The target, a lactoylglutathione lyase-like lyase from Gammaproteobacteria: MLEKFDLTHVHHVNLLVRDLESAKRAYRAKFNIDFIDESLPSRGVLTSRFRVGESWLVLVQPISEGEPMRQLRERGEGLFLLSLGVAQAEDAVPVSFHDDSHTAGELWEVRDGISGWRIVDFEVAGEPKGQLQLAFPQTD

The starting binder, a nanobody: QVQLQESGGGLVQPGGSLRLSCAASGDTFSLTIEGWYRQSPGKQRELVATIVRSGTTHHVYSVKGRFTISRENAKNAWYLQMNSLKPEDTGVYYCHAIDDDLDFSWGQGTQVTVSS

Here is the predicted structure of the unmutated complex.
């Protein structure tokens, strides 16, 4: 039985922006960047991402009401989500997570992120809710 | 402080077309995102299409290729051209806008019914 997840890398970091095209221009003014755009209107966001080593930075423009828009309204532009890669597949729930609210009485909700990334939220004591995520290995 | 008014709804046969219009009045210079939502009976209101400050348009998958949002800045208006309508498109359509302060404005809604 799996006891704990093995962290592998910072998978991605999300940054809220008010205007995606302006943010892309600002980044390109300073860095050589190959952006990958993804429009997810049904999820209320437009995104543009780029790789930094083995990690992604994801620019996120909210375009409808939802959690990203609420955070933009409350906190402004900036970093708002950290996703950590794990070595294990999404179908294993470690013993260390069995008493977590996500596994002990609430849905363990692995879901699709952008680009088909498979993700789930998690919490640690002393950290704000909704800012931490696991990303599972992609299957071929 | 922005008022939105829809028009153009109605009854149409499957495969038909409608063009919805939204007219904005008041402090329209602050608007940054315009769009359309719809609500079917017993369901939550859902995004249909948006147009952002740059003029780039975005449509949800279920309407992509059939619906087209457009904007006419000189008239403070935006439109939803709805082609190849299906019974599943039946609902109340709301125009919608977001301002520089990220405040939402809504129209009163216009009924679209796709039925034989």
């Amino acid at each position: 039985m799996l006891e704990k997840f093995d962290l592998t890398h910072v998978h991605h970091v999300n940054l809220l922006v008010r205007d995606l095209e302006s943010a892309k221009r600002a980044y390109r003014a300073k860095f050589n960047i190959d952006f990958i755009d993804e429009s997810l209107p049904s999820r209320g966001v437009l995104t543009s991402r780029f790789r930094v080593g083995e990690s992604w930075l994801v620019l996120v423009q909210p375009i409808s009401e939802g959690e990203p828009m609420r955070q933009l309204r409350e906190r402004g532009e900036g970093l708002f989500l950290l996703s950590l890669g794990v070595a294990q597949a999404e179908d294993a729930v470690p013993v260390s997570f069995h008493d977590d609210s996500h596994t002990a009485g609430e849905l363990w909700e692995v879901r699709d992120g952008i680009s088909g990334w498979r993700i789930v939220d998690f919490e640690v004591a002393g950290e704000p809710k909704g800012q931490l995520q696991l990303a599972f290995p992609q299957t071929d | 402080q922005v008022q939105l008014q829809e028009s153009g709804g109605g009854l149409v046969q499957p495969g038909g077309s409608l063009r919805l219009s939204c007219a904005a009045s008041g402090d329209t210079f602050s608007l940054t995102i315009e769009g359309w939502y719809r609500q079917s009976p017993g369901k939550q209101r859902e995004l249909v299409a948006t147009i952002v400050r740059s003029g780039t348009t975005h449509h949800v998958y279920s309407v992509k290729g059939r619906f087209t949002i457009s904007r006419e800045n000189a008239k403070n208006a935006w439109y939803l051209q709805m082609n190849s309508l299906k019974p599943e498109d039946t609902g109340v359509y709301y125009c919608h806008a977001i301002d520089d302060d990220l405040d939402f404005s809504w129209g009163q809604g216009t009924q679209v019914t796709v039925s034989s």

The site on the target mixes hydrophobic residues (Pro41, Leu46, Ile63, Met69, Leu72) with polar and charged ones (Arg18, Asp19, Ser39, Glu65, Arg73). Numbering runs sequentially along each chain, not by an antibody scheme, and residues are the binder's unless assigned to the target. Nothing here is measured: structures and outcomes alike are computed predictions.

Problem: Trial 1 is H58Y/L102F/F104Y. His58, in CDR2, hydrogen-bonds to target Ser39. In CDR3, Leu102 nestles among target Arg18, Met69, Leu72 and Arg73, while Phe104 lies against target Ser64, Glu65 and Met69. Would these mutations make the binder better?

Solution: Probably, yes, and this becomes the running best. Tyr104 hydrogen-bonds to target Glu65 and Arg73, and Phe102 keeps leucine's neighbours. Positions 58 and 102 each lose a hydrogen bond. The new polar contacts may compensate, but no single mutation can take the credit.

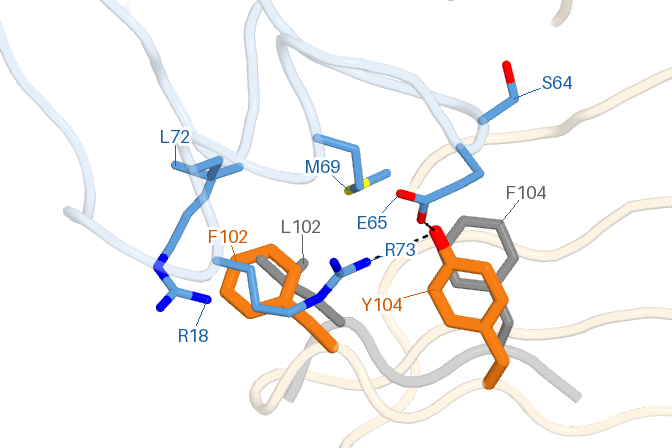
L102F and F104Y near target Arg18, Glu65, Met69 and Arg73, with old side chains gray, new ones orange and target residues blue. Throughout, dashed lines are the polar contacts of just the one model drawn; the text follows the consensus of the predictions, so the two can differ.

Problem: Trial 2 is L31I/T56S/Y104F. Leu31 has no steady partner, Thr56 grazes target Glu21 and Leu46, and Tyr104 bonds to target Glu65 and Arg73. True or false: predicted binding is weaker than the running best's.

Solution: True. Ile31 and Ser56 make no lasting contact, and Phe104 touches target Glu65 without hydrogen bonds. The missing tyrosine hydroxyl is a plausible cause.

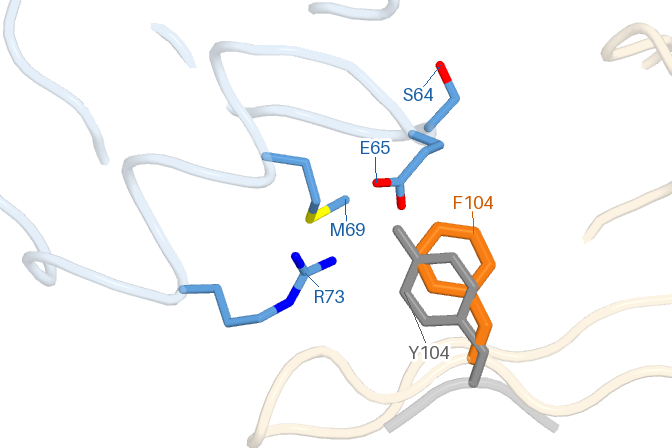
Y104F beside target Glu65 and Arg73.

Problem: Trial 3 is T56S alone, trimming the threonine that brushes target Glu21 and Leu46. Does it cost any predicted binding?

Solution: No, modelled binding roughly holds, though the mutation is not kept. Ser56 still grazes target Glu21, and Tyr104 loses its bond to target Arg73. The threonine's methyl group seems dispensable.

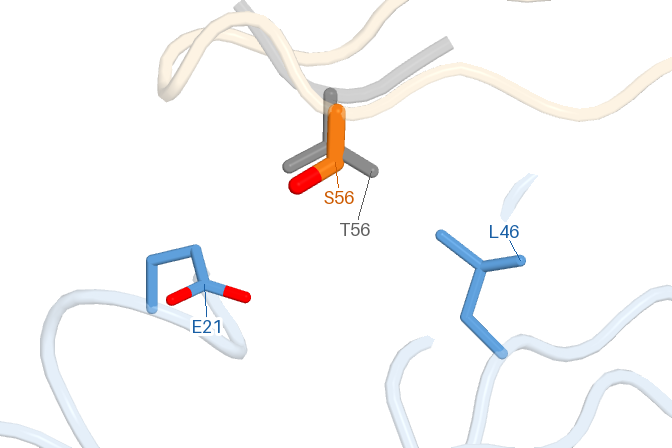
T56S beside target Glu21 and Leu46.

Problem: Trial 4 is S54I/Y58N/D100E. Ser54 touches target Glu21, Tyr58 rests on target Ser39, Pro41 and Ile63, and Asp100 has a backbone hydrogen bond with target Arg18. Would this improve the binder?

Solution: Probably not; it looks far worse. The binder has no reliable placement, so there are no new contacts to read. Losing the ring at 58 is one possible cause.

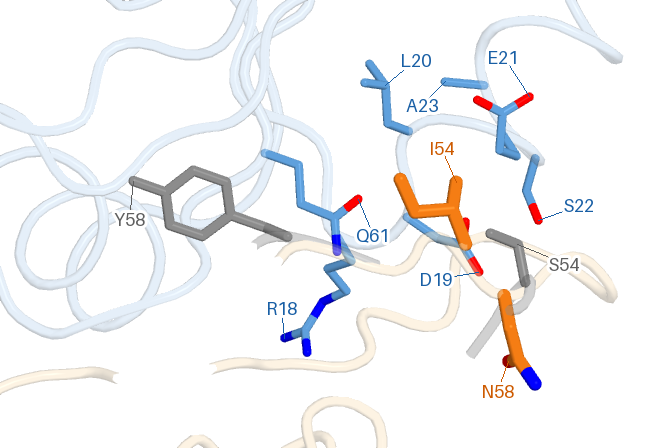
S54I and Y58N overlaid on the earlier pose, near target Arg18, Glu21 and Gln61.

Problem: Trial 5 is I33V/F102Y/Y104F. Ile33, in CDR1, touches target Ile63, Phe102 sits against target Met69 and Leu72, and Tyr104 bonds to target Glu65 and Arg73. True or false: this variant is expected to bind less tightly.

Solution: True, by a wide margin, and no convincing complex emerges. Less packing at 33, a hydroxyl in greasy surroundings at 102 and lost hydrogen bonds at 104 could all contribute.

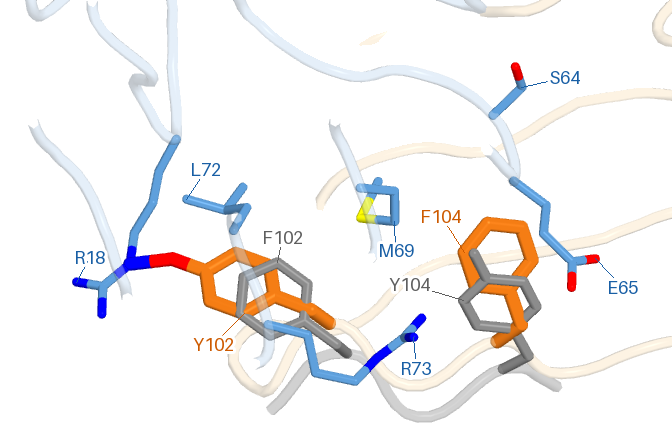
F102Y and Y104F near target Glu65, Met69, Leu72 and Arg73.

Problem: Trial 6 is T56S/Y58H/Y104S. Thr56 skims target Glu21 and Leu46, Tyr58 covers target Ser39, Pro41 and Ile63, and Tyr104 bonds to target Glu65 and Arg73. Do these changes cost any predicted binding?

Solution: No, computed binding improves, and all three carry forward. His58 regains its hydrogen bond to target Ser39 and its contact with target Leu46. Ser104 bonds to target Glu65, while Ser56 has no steady partner. In the framework, Tyr37 now bonds to the backbone of target Glu65, and Leu47 meets target Pro41 and Ser64. Smaller side chains may let the framework settle closer.

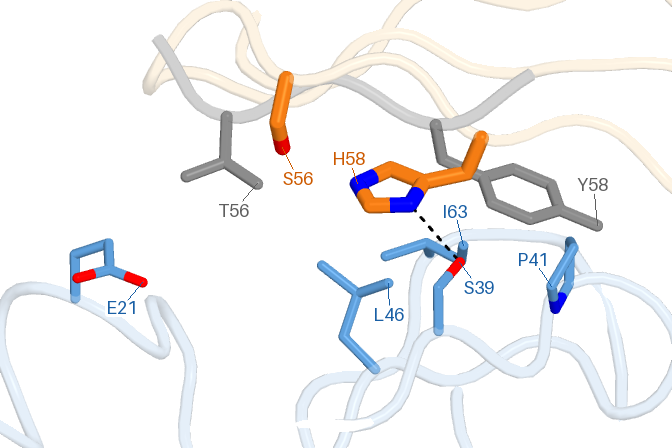
Y58H and T56S near target Glu21, Ser39, Pro41 and Leu46.

Problem: Trial 7 is I33N, replacing the isoleucine that leans on target Ile63. Would it make the binder better?

Solution: Probably not; it looks worse. Asn33 hardly reaches target Ile63, and Val52 loses touch with target Leu46. A polar amide is probably a poor partner for this hydrophobic patch.

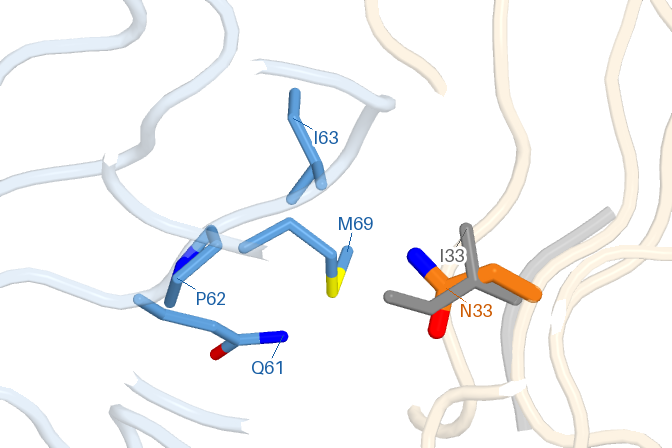
I33N near target Gln61, Pro62 and Ile63.

Problem: Trial 8 is R53K, at a CDR2 arginine in glancing contact with target Asp19. True or false: predicted binding weakens.

Solution: False; it comes out roughly equal, and Arg53 stays. Lysine keeps both the positive charge and the light contact, which may explain the tie.

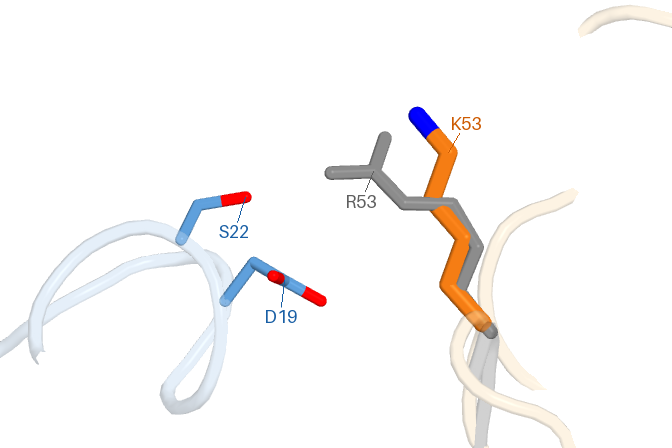
R53K beside target Asp19 and Ser22.

Problem: Trial 9 is I33L/F102D/S104Y. Ile33 meets target Ile63, Phe102 lies among target Arg18, Met69, Leu72 and Arg73, and Ser104 bonds to target Glu65. Is there a cost in predicted binding?

Solution: Yes, a large one, with no dependable pose. Aspartate might seem suited to two arginines, but burying its charge beside methionine and leucine is likely costly. The other mutations may share the blame.

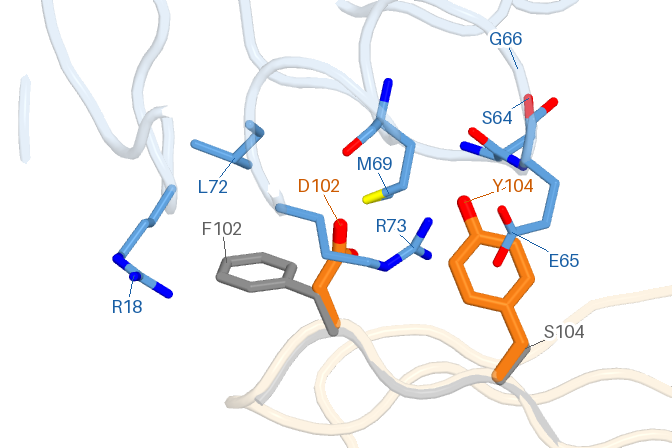
F102D and S104Y overlaid on the earlier pose, near target Arg18, Glu65, Met69 and Arg73.

Problem: Trial 10 is V52I/F102T/S104G. Val52 contacts target Leu46 and Ile63, Phe102 presses on target Met69 and Leu72, and Ser104 bonds to target Glu65. Would this set help?

Solution: Probably not; it looks much worse, and the binder's position is uncertain. Threonine may be too short to replace the ring, and glycine has no hydroxyl to offer, but neither effect is isolated.

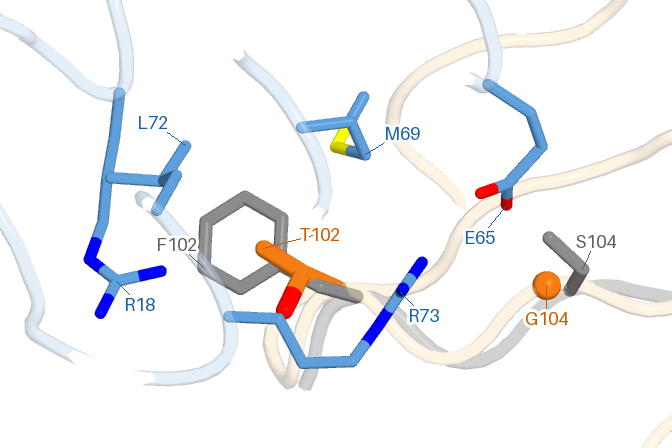
F102T and S104G near target Glu65, Met69 and Leu72.

Problem: Trial 11 is D100E/F102H/S104N, all in CDR3. Asp100 now just brushes target Arg18, Phe102 adjoins target Met69 and Leu72, and Ser104 bonds to target Glu65. True or false: the modelled grip loosens.

Solution: True, and greatly. With no trustworthy pose, contacts cannot explain it, though histidine may be too polar for position 102.

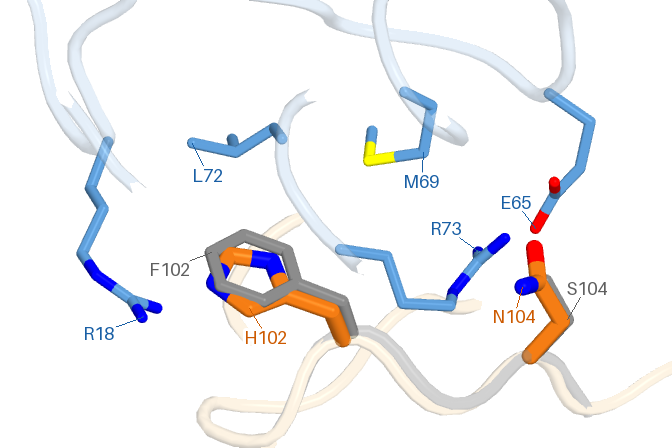
F102H and S104N overlaid on the earlier pose, near target Arg18, Glu65 and Leu72.

Problem: Trial 12 is F102R alone, replacing the ring held among target Arg18, Met69, Leu72 and Arg73. Does it cost any predicted binding?

Solution: Yes, a great deal, and no clear binding mode remains. The likely reason is that a positive charge lands near two target arginines, in a spot suited to hydrocarbon.

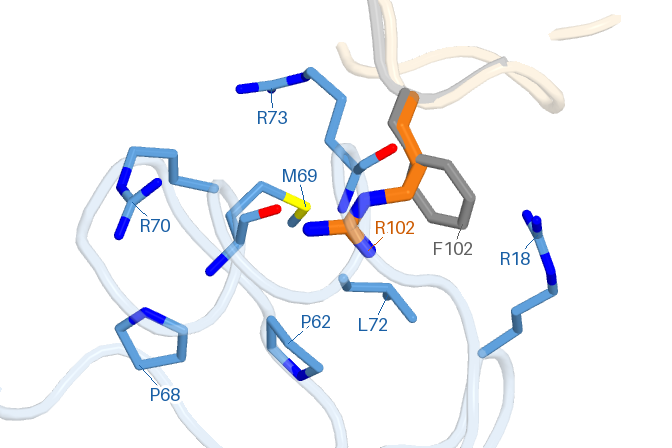
F102R overlaid on the earlier pose, near target Arg18, Met69, Leu72 and Arg73.

Problem: Trial 13 is T50Y/I98W/S104D. Thr50 touches target Ile63, Ile98 touches target Met69, and Ser104 bonds to target Glu65. Would the binder benefit?

Solution: Probably not; it looks far worse and cannot be placed with confidence. Two bulky aromatics may crowd the interface, and Asp104 could repel target Glu65.

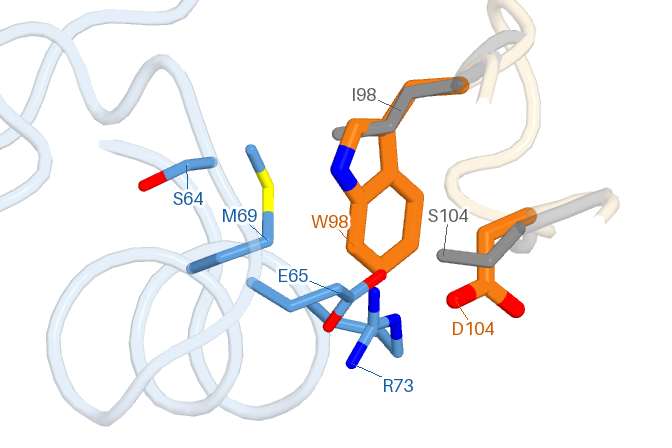
I98W and S104D overlaid on the earlier pose, near target Glu65 and Met69.

Problem: Trial 14 is H58Y alone. His58 bonds to target Ser39 and lies against target Pro41, Leu46 and Ile63. True or false: the variant is predicted to bind less tightly than the running best.

Solution: True, far less tightly. Tyr58 gives up the hydrogen bond and the contact with target Leu46. Leu47 and Val60 also lose target Pro41, and Val52 loses target Leu46, suggesting that the larger ring pushes its neighbours away. Trial 1 may have improved despite this mutation, or its effect may depend on the surrounding sequence.

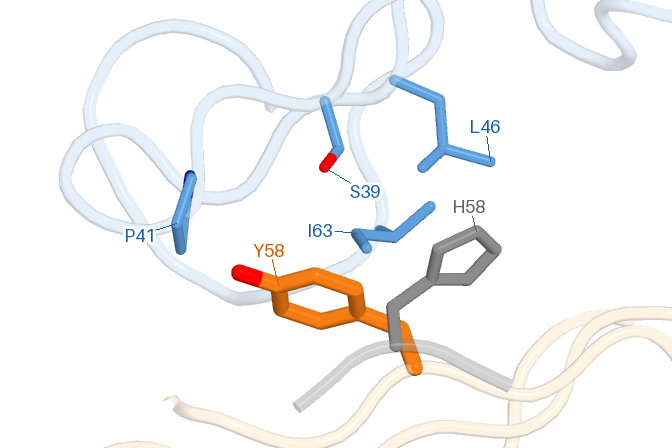
H58Y among target Ser39, Pro41, Leu46 and Ile63.

Problem: Trial 15 is F102L. Phe102 contacts target Arg18, Met69, Leu72 and Arg73, with a backbone hydrogen bond to the last. Does restoring leucine cost any predicted binding?

Solution: No, it gains in the model and becomes the running best. Leu102 drops target Met69 but keeps the rest. Tyr37 and His96 now pack against target Glu65, and His96 also hydrogen-bonds to it. The smaller hydrophobic side chain may allow a snugger fit nearby.

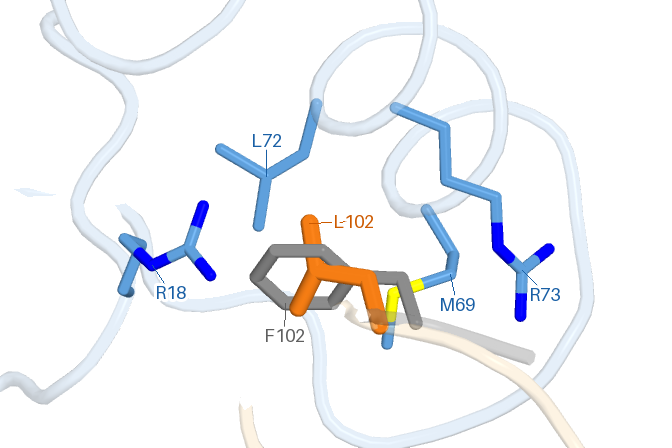
F102L among target Arg18, Met69, Leu72 and Arg73.

Problem: Trial 16 is T50K/R53P/S104G. Thr50 touches target Ile63, Arg53 now forms a salt bridge with target Asp19, and Ser104 bonds to target Glu65 and Arg73. Would these mutations make the binder better?

Solution: Probably not; it looks far worse, with no reliable pose. Lysine brings charge to a hydrophobic contact, proline cannot form the salt bridge, and glycine lacks serine's hydroxyl. Any of these could matter.

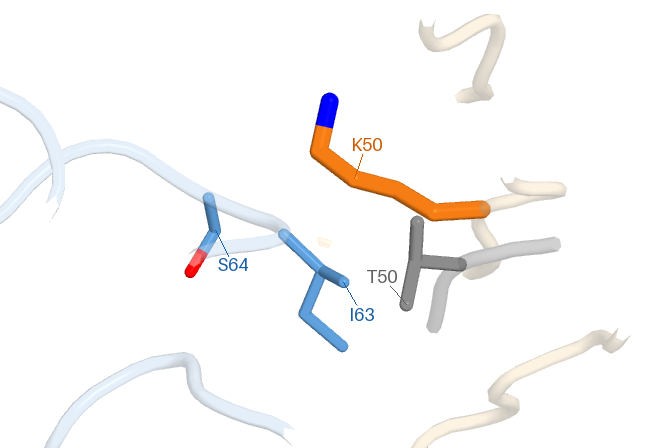
T50K beside target Ile63 and Ser64.

The best design overall comes from trial 15: QVQLQESGGGLVQPGGSLRLSCAASGDTFSLTIEGWYRQSPGKQRELVATIVRSGSTHHVYSVKGRFTISRENAKNAWYLQMNSLKPEDTGVYYCHAIDDDLDSSWGQGTQVTVSS

It is predicted to bind far better than the start, yet differs only by T56S/F104S. Since T56S alone changes little in trial 3, Ser104 is the likelier source of the gain, although F104S is never tested by itself.

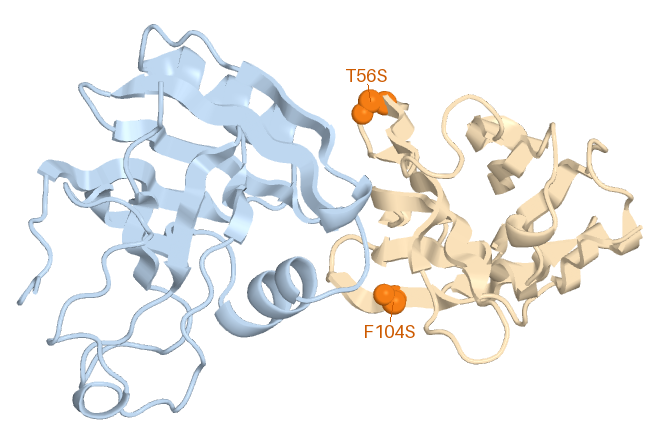
The final complex, with the target pale blue, the binder pale orange and the T56S and F104S side chains as orange spheres.

So what does this target want? The predictions favor a hydrophobic side chain at binder position 102, leucine over phenylalanine, tucked among target Arg18, Leu72 and Arg73. They favor histidine at 58 to bond with target Ser39, isoleucine at 33 against target Ile63, and a small hydrogen-bonding residue, serine, at 104 facing target Glu65. Tyr37, Leu47, Val52 and His96 support this core, while 53 and 56 tolerate conservative swaps. They argue against arginine at 102, asparagine at 33 and, alongside Ser104, tyrosine at 58. Other polar residues at 102, bulk at 50 and 98, and glycine or aspartate at 104 also look risky, though that evidence comes only from combined mutations.